Fitting a helical minibinder to an acidic face of a colicin D immunity protein domain

This site asks a binder to cover exposed hydrophobic side chains while accommodating the many carboxylates scattered among them. The target is a colicin D immunity protein domain-containing protein from Duganella radicis, and its mostly helical face sets Leu, Ile and Phe beside Asp and Glu. Every structure and outcome here is a model's prediction, plausible but untested by experiment.

Target sequence: MSNQKSDWRERIMRTAFDKFSYLIGLFLRQQLSAQEFSGTFINQFLDEKEPLPEPLFLLLDELFGDADSFTTDQGLLAENPGFYLDEKGLEAKTRDILRRMQMWHTRSQDAVEAMRQFEKIEGVEEQQILDWIAEGRT

Starting binder sequence: SELRRQIAEVKRRIRIKERRLERAKQKLMELGPEFRSMYERVIRRLERMIAELERIKDELERRLREEEQ

Structure prediction before any mutation:
Amino acid sequence: MSNQKSDWRERIMRTAFDKFSYLIGLFLRQQLSAQEFSGTFINQFLDEKEPLPEPLFLLLDELFGDADSFTTDQGLLAENPGFYLDEKGLEAKTRDILRRMQMWHTRSQDAVEAMRQFEKIEGVEEQQILDWIAEGRT
Amino acid sequence: SELRRQIAEVKRRIRIKERRLERAKQKLMELGPEFRSMYERVIRRLERMIAELERIKDELERRLREEEQ
Repeated sequence: MSNQKSDWRERIMRTAFDKFSYLIGLFLRQQLSAQEFSGTFINQFLDEKEPLPEPLFLLLDELFGDADSFTTDQGLLAENPGFYLDEKGLEAKTRDILRRMQMWHTRSQDAVEAMRQFEKIEGVEEQQILDWIAEGRT
Repeated sequence: SELRRQIAEVKRRIRIKERRLERAKQKLMELGPEFRSMYERVIRRLERMIAELERIKDELERRLREEEQ
């Protein structure tokens, strides 16, 4: 049996990663407009009920700033080009965030798997130590 | 006028961000101390964005006064 604390964290990361990746995917596959995506993403991010792992949170917070800066207002875009994003700008930022989310997720899965292998080795040693303690308890 | 339309739009965006700011503050109050720094980051971002929108609004209002003279 895997470590209960490790299983709990893994389930939360997988659920959060899957949920946001799915929404981002809808936008990048043109199944949501930039207007629909930005509003929906912001609400989902601000309404998340469970704590996000900090590395994922920081990536989503960056995308939150990009989504919050999106506008279709050409006057605002023209006057403030370093502040506002159009649809192409939001799409580019979103692709970059997804790529970085996926890289983080892969590294996290590798680290969890390494910890499980270490715990299997440690558990065997721990059981032997416990057996010795039980046998030698005086 | 176009300036009046832009001022109205910026004011609307400020109201939206102010509501998002209140939601983030509410979230901060609900979470434990280990998550406080993350939501303080969201709050600071929203406060900076509201401040920039106020600057944009003030500039548009200045231009509108000039245009009406």

The 69-residue binder laid two helices on the site. The first presented Arg and Lys side chains to the target's Asp47, Asp68 and Asp73, while the second covered the target's Phe57, Phe64 and Phe83 with largely hydrophobic residues. Each round mutated the best design so far and was judged against it.

Round 1 changed the binder's Arg5 to His, Lys27 to Glu and Leu31 to Tyr. For this variant, the predicted affinity declined. Position 5 lost its salt bridge to the target's Asp73, and position 27 its hydrogen bond to the backbone of the target's Glu48. The loop residue at 31 only grazed the target's Pro51 in either form. The binder also moved, and a less positive charge may have suited this acidic face poorly. The starting design was kept.

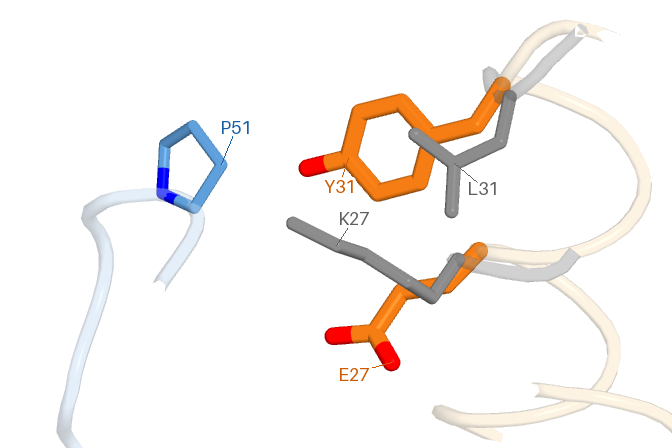
Lys27 to Glu and Leu31 to Tyr near the target's Pro51, with the old binder overlaid on the new pose, old side chains gray, new ones orange and target residues blue. Only one of the repeated predictions is pictured each time, with dashes for its possible hydrogen bonds; the text follows the consensus of the predictions, so the two can differ.

In round 2, the binder's Arg20 went to Asn, Ile56 to Tyr and Arg63 to Gln. The outcome was no real change in predicted binding. Asn20 still touched the target's Leu46 but no longer reached Ile42 or Asp68, and Tyr56 lay against the target's Leu76 instead of Asn80. Gln63 gave up the salt bridge to the target's Glu79. Two ion pairs had gone without net cost, suggesting that neither was essential. The mutations were not retained.

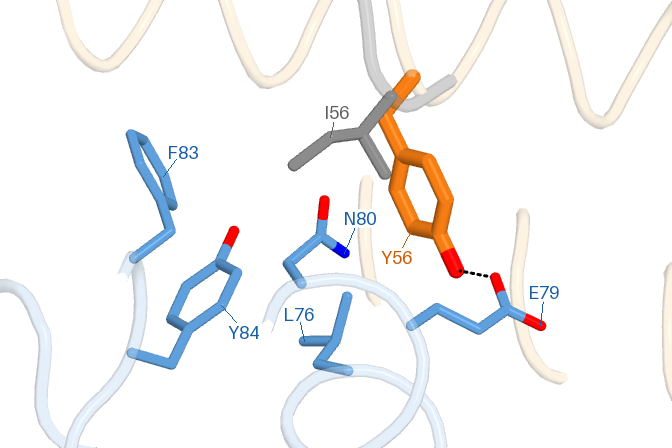
Ile56 to Tyr among the target's Leu76, Glu79, Asn80, Phe83 and Tyr84.

Round 3 took the binder's Arg13 to Gln and Lys17 to Arg. Set against the best design so far, this variant's predicted binding was far superior. Arg13 had hydrogen bonded to the target's Thr71 and Phe70 backbone, whereas Gln13 rested against the target's Tyr84 and hydrogen bonded to it. Arg17 reproduced the contacts of Lys with the target's Asp68, including a salt bridge and a backbone hydrogen bond. The new contacts pointed to the shorter, neutral Gln as the likelier cause, though it was not tested alone. Both mutations were carried forward.

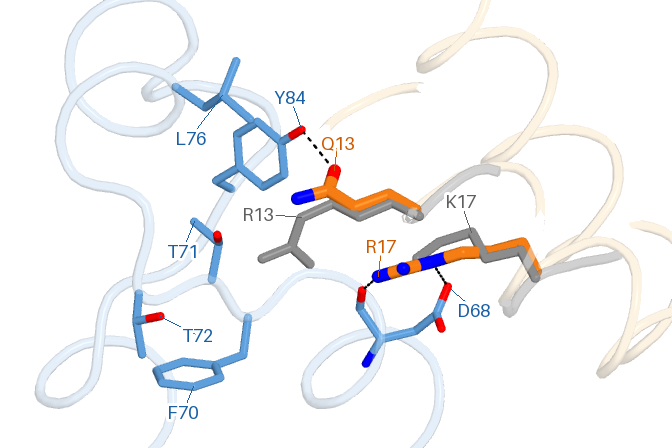
Arg13 to Gln and Lys17 to Arg, with the target's Asp68, Phe70, Thr71 and Tyr84.

Round 4 changed the binder's Val10 to Tyr, Arg41 to Gly and Leu46 to Ile. Compared with the best design so far, these produced much looser modelled binding. Tyr10 stayed on the target's Leu76 and added a hydrogen bond to Asp73, but the binder's Gln13 came away from the target's Tyr84. Gly41 lost contact with the target's Leu58, while Ile46 remained on the target's Phe64. The bulky Tyr may have displaced its neighbors, and Gly may have weakened the second helix.

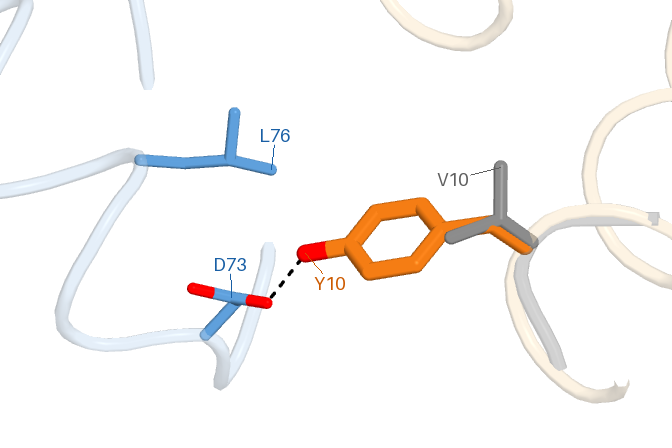
Val10 to Tyr beside the target's Asp73 and Leu76, with the old binder overlaid on the new pose.

Round 5 changed the binder's Lys27 to Arg and Met38 to Gln. Predicted affinity following these mutations turned out essentially unchanged. Arg27 kept the hydrogen bond to the target's Glu48 backbone. Like Met, Gln38 lay on the target's Phe57, and it formed hydrogen bonds to Glu54 and the Leu52 backbone. Such bonds must replace bonds to water, which may explain why they brought no net gain. The round 3 design stayed in place.

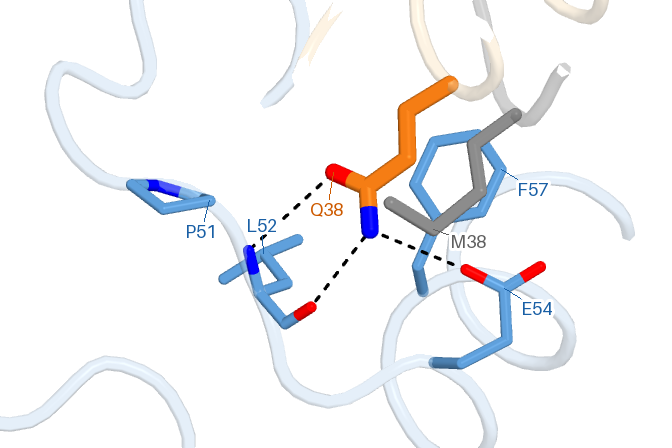
Met38 to Gln with the target's Pro51, Leu52, Glu54 and Phe57.

Round 6 took the binder's Arg5 to Leu, Gln6 to Glu and Arg20 to Ala. What they produced was much weaker predicted binding. Leu5 could not pair with the target's Asp73, and Glu6 gave up contact with the target's Leu76 while placing a negative charge near Asp73 and Glu79. Ala20 lost the target's Ile42 and Asp68 and scarcely reached Leu46. Removing two cations while adding an anion probably worked against this acidic surface.

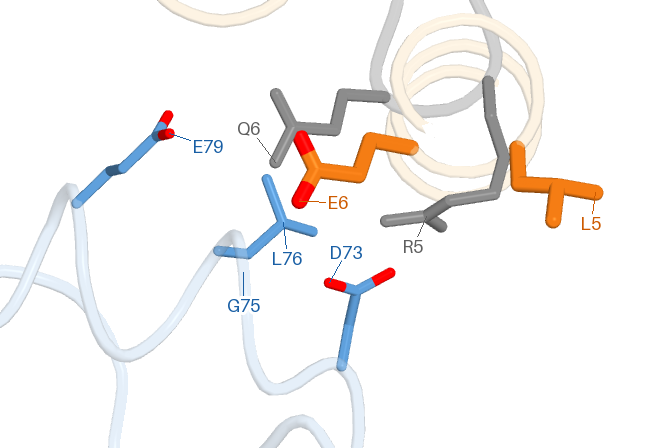
Arg5 to Leu and Gln6 to Glu near the target's Asp73, Gly75, Leu76 and Glu79.

Round 7 changed the binder's Gln13 to Pro, Met49 to Leu and Leu53 to Trp. For this variant, the computed affinity fell steeply. The model could not place the binder reliably, so no new contacts could be read. The original residues had together covered the target's Asp68, Ser69, Phe83 and Tyr84. Pro tends to break helices and Trp needs much more room than Leu, so either might have disrupted that patch.

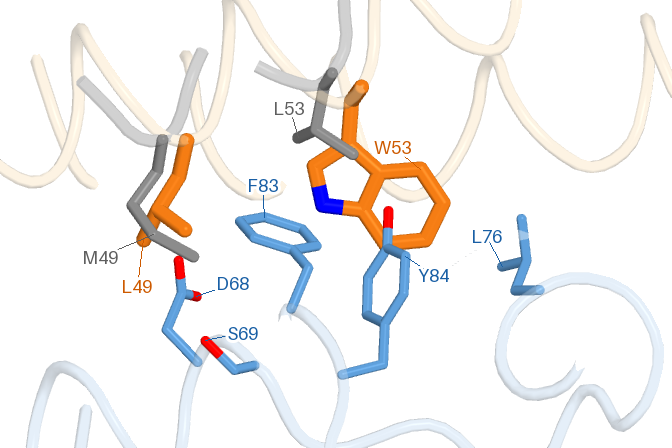
Met49 to Leu and Leu53 to Trp, with the target's Asp68, Ser69, Leu76, Phe83 and Tyr84.

In round 8, the binder's Met38 and Arg41 both went to Glu. The outcome was a large loss of predicted binding. Glu38 left the target's Glu54 and Phe57 for Leu58, where Arg41 had rested, and Glu41 found no lasting partner. The binder shifted, and its Arg20 lost the salt bridge to the target's Asp68. Since neutral Gln had been tolerated at 38, repulsion from the target's Glu54 and Asp61 was a plausible cause.

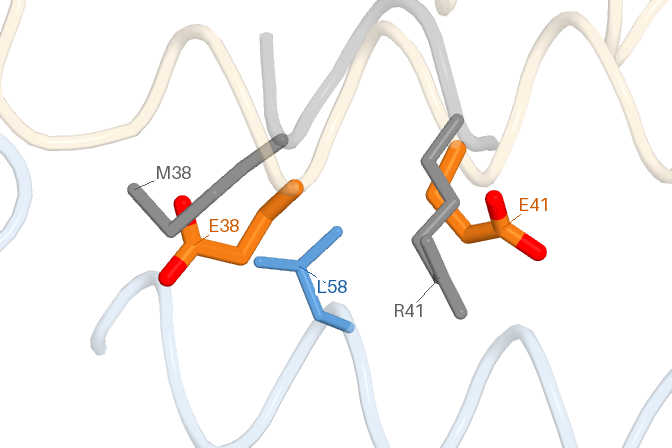
Met38 to Glu and Arg41 to Glu near the target's Leu58, with the old binder overlaid on the new pose.

Round 9 changed the binder's Glu9 to Asp, Val10 to Ile and Ile56 to Phe. Against the best design so far, predicted binding was indistinguishable. Asp9 withdrew from the target's Leu76 and the like charge of Asp73, while Ile10 stayed on Leu76. Phe56 exchanged the target's Asn80 and Phe83 for Gly75, Leu76 and Glu79. The binder's Leu53 gained contacts, perhaps offsetting the loss of its Arg5 salt bridge and Gln13 hydrogen bond. Nothing was carried forward.

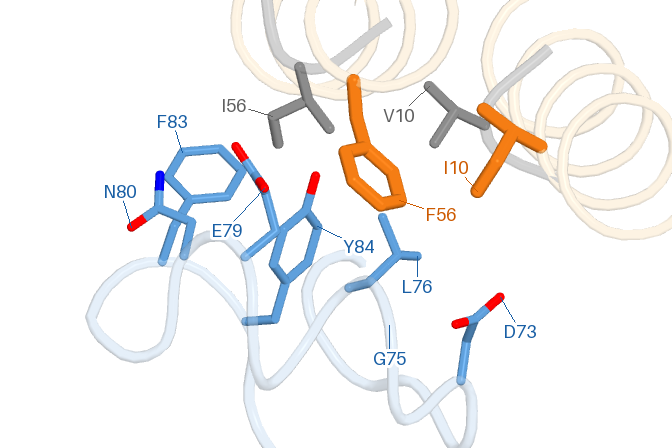
Val10 to Ile and Ile56 to Phe around the target's Gly75, Leu76, Glu79, Asn80 and Phe83.

Round 10 took the binder's Ile56 and Leu60 both to Phe. These produced predicted binding equivalent to that of the best design so far. This time Phe56 kept the target's Asn80 and Phe83 and added Tyr84. Phe60 lay against the target's Leu76 and Glu79, where Leu had only brushed Leu76. Extra aromatic surface at this end apparently offered little, and neither mutation was kept.

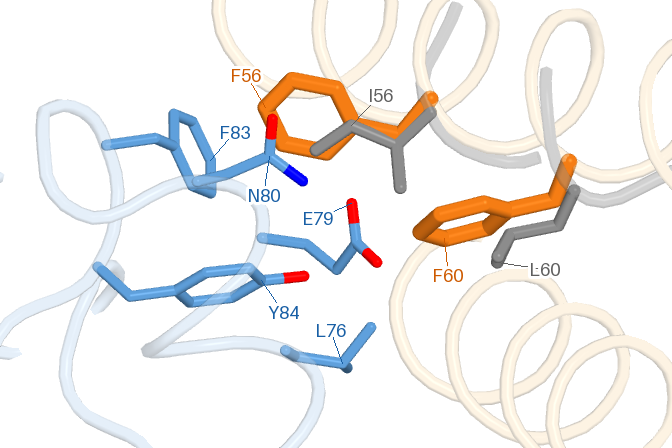
Ile56 to Phe and Leu60 to Phe with the target's Leu76, Glu79, Asn80, Phe83 and Tyr84.

Round 11 changed the binder's Gln6 to Leu, Arg20 to Trp and Tyr39 to Arg. Modelled affinity turned out about the same. Leu6 added the target's Gly75 to the existing Leu76 contact, and Trp20 covered the target's Ile42 and Leu46 without the Asp68 salt bridge. Arg39 traded contact with the target's Phe57 for a hydrogen bond to its Leu46 backbone. Position 20 again seemed not to need a charge. The round 3 design remained the reference.

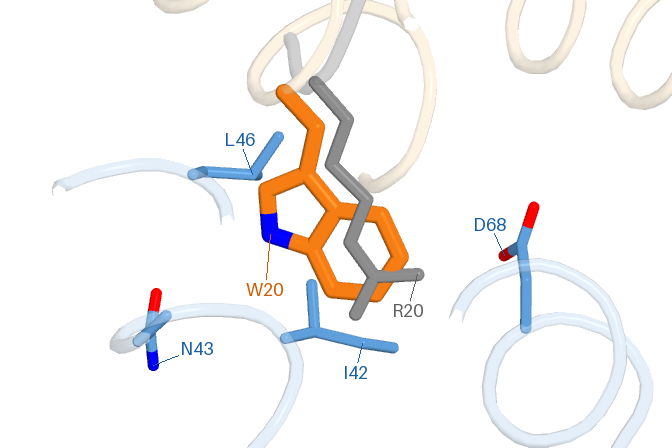
Arg20 to Trp with the target's Ile42, Asn43, Leu46 and Asp68.

Round 12 took the binder's Arg23 and Lys27 to Gln, and Ile56 to Val. What resulted was far weaker predicted binding. Gln23 stayed on the target's Leu46, but lost Asn43 and reduced the Asp47 salt bridge to a hydrogen bond. Gln27 kept the bond to the target's Glu48 backbone. Val56 no longer reached the target's Phe83, and the binder's Arg45 lost some contact with the target's Asp61. Several small losses may have accumulated, but the contacts did not clearly explain so large a drop.

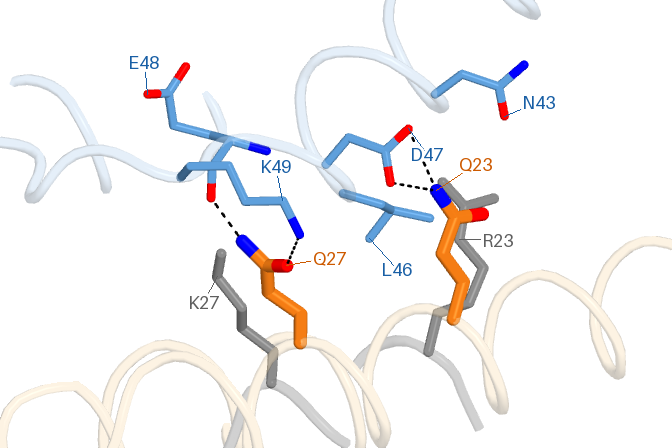
Arg23 to Gln and Lys27 to Gln beside the target's Asn43, Leu46, Asp47, Glu48 and Lys49.

Round 13 changed the binder's Gln6 to Glu, Val10 to Thr and Arg63 to Met. For this variant, the predicted affinity held steady. Glu6 again sat near the target's Asp73 and Glu79, but now stayed on Leu76, which Thr10 hardly reached. Met63 dropped the salt bridge to the target's Glu79. Glu6 was thus unlikely to explain round 6 by itself. These mutations were set aside.

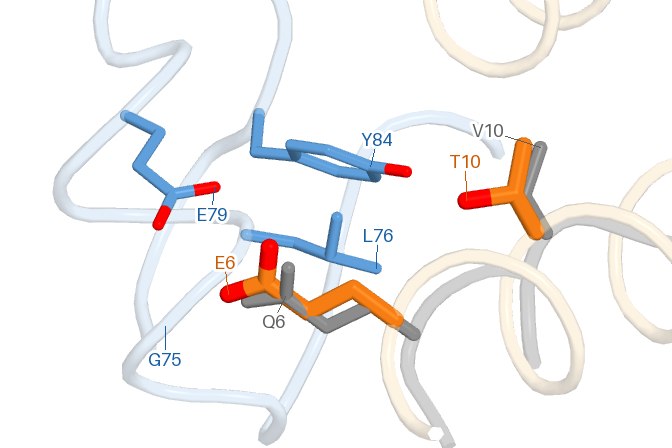
Gln6 to Glu and Val10 to Thr near the target's Gly75, Leu76, Glu79 and Tyr84.

In round 14, the binder's Glu9 went to Tyr, Arg23 to Met and Leu53 to Ala. The outcome was a large loss of computed binding. Tyr9 removed a like charge near the target's Asp73, hydrogen bonded to the Phe70 backbone and lay against Thr71, Leu76 and Tyr84. However, Met23 lost the target's Asn43 and Asp47, Ala53 nearly let go of the target's Phe83, and the binder changed position. The new ring may have forced that move, or the shortened side chains may have allowed it.

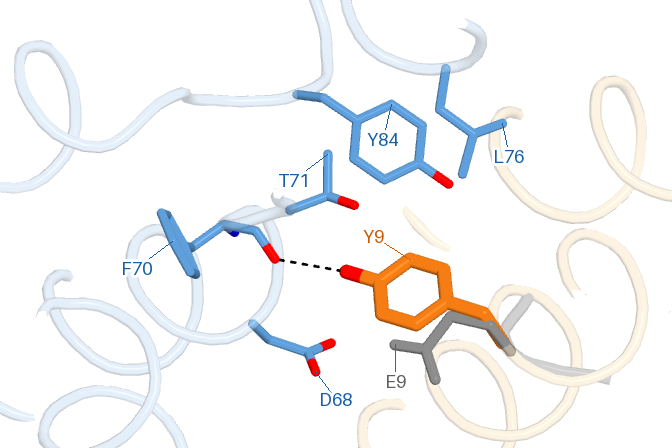
Glu9 to Tyr with the target's Phe70, Thr71, Leu76 and Tyr84, and the old binder overlaid on the new pose.

Round 15 changed the binder's Arg17 to Lys, Arg20 to Asn and Ile56 to Arg. Set against the best design so far, its predicted binding was superior. Lys17 preserved the contacts with the target's Asp68, while Asn20 kept only the target's Leu46. Arg56 lay on the target's Asn80 and Phe83 as Ile had, and added a hydrogen bond to Asn80. Its long stem and polar tip plausibly suited that mixed surface, though the three mutations were not separated. All three were carried forward.

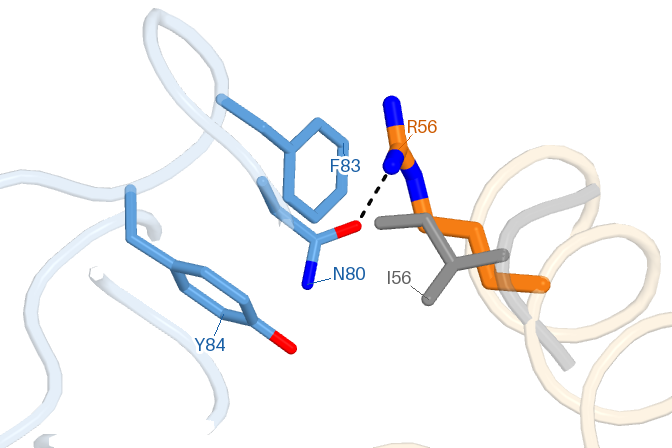
Ile56 to Arg against the target's Asn80, Phe83 and Tyr84.

Round 16 took the binder's Gln13 to Arg and Lys17 to His. Compared with the round 15 design, these produced much looser predicted binding. Arg13 still touched the target's Tyr84, but hydrogen bonded to the Asp68 and Phe70 backbone instead. His17, shorter and mostly uncharged, lost both the salt bridge and the backbone hydrogen bond to the target's Asp68. The result fitted a preference for Gln at 13 and a cation at 17, without showing which mattered more.

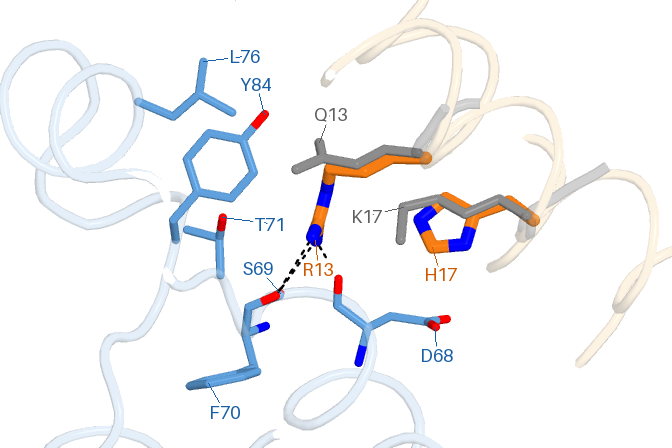
Gln13 to Arg and Lys17 to His with the target's Asp68, Ser69, Phe70 and Tyr84.

Round 17 changed the binder's Arg23 to Ile and Lys27 to Ala. Predicted affinity turned out essentially unchanged. Ile23 lost the target's Asn43 and Asp47 and only skimmed Leu46, and Ala27 lost the bond to the target's Glu48. These contacts appeared dispensable in this background, which cast doubt on blaming positions 23 and 27 for earlier declines. Neither mutation was kept.

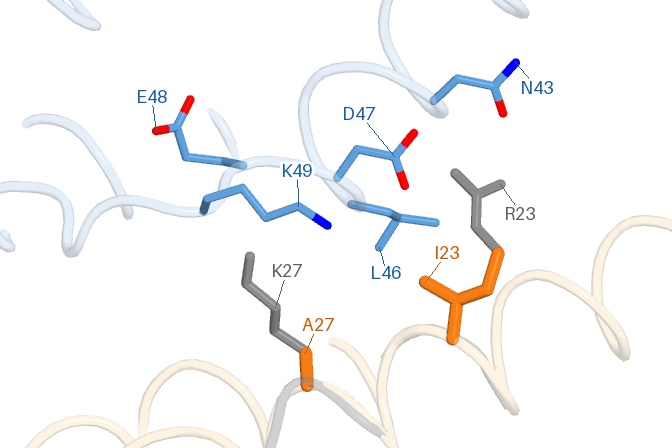
Arg23 to Ile and Lys27 to Ala beside the target's Asn43, Leu46, Asp47, Glu48 and Lys49.

The round 15 design was the best overall, with a confidently modelled interface and far stronger predicted binding than the start. Its net mutations were Arg13 to Gln, Arg20 to Asn and Ile56 to Arg.

Final binder sequence: SELRRQIAEVKRQIRIKERNLERAKQKLMELGPEFRSMYERVIRRLERMIAELERRKDELERRLREEEQ

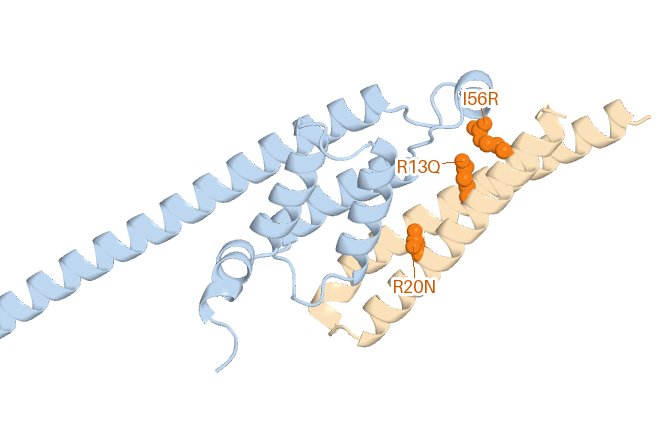
The final complex, with the target pale blue, the binder pale orange and side chains that differ from the start as orange spheres.

The predictions favored a binder with Gln at 13 against the target's Tyr84, Lys or Arg at 17 paired with the target's Asp68, and Arg at 56 across the target's Asn80 and Phe83. The second helix supplied the hydrophobic seat, with Met38, Tyr39, Val42 and Leu46 covering the target's Phe45, Phe57 and Phe64, and Met49 and Leu53 on the target's Phe83. The binder's Arg41 and Arg45 met the target's Asp61, although Val42 and Arg45 were never varied. Binder positions 6, 20, 23, 27, 60 and 63 accepted quite different side chains in at least some combinations.

Because mutations always came in groups, the cautions remained inferences. The predictions disfavored designs with acids at binder positions 38 and 41, Pro or Gly within the helices, Tyr at 9 or 10, a much larger or smaller residue at 53, or Arg13 together with His17. Extra hydrogen bonds or aromatic surface did not reliably improve predicted binding, and both gains came with a polar side chain that lay against a target aromatic ring while making a hydrogen bond on that same patch.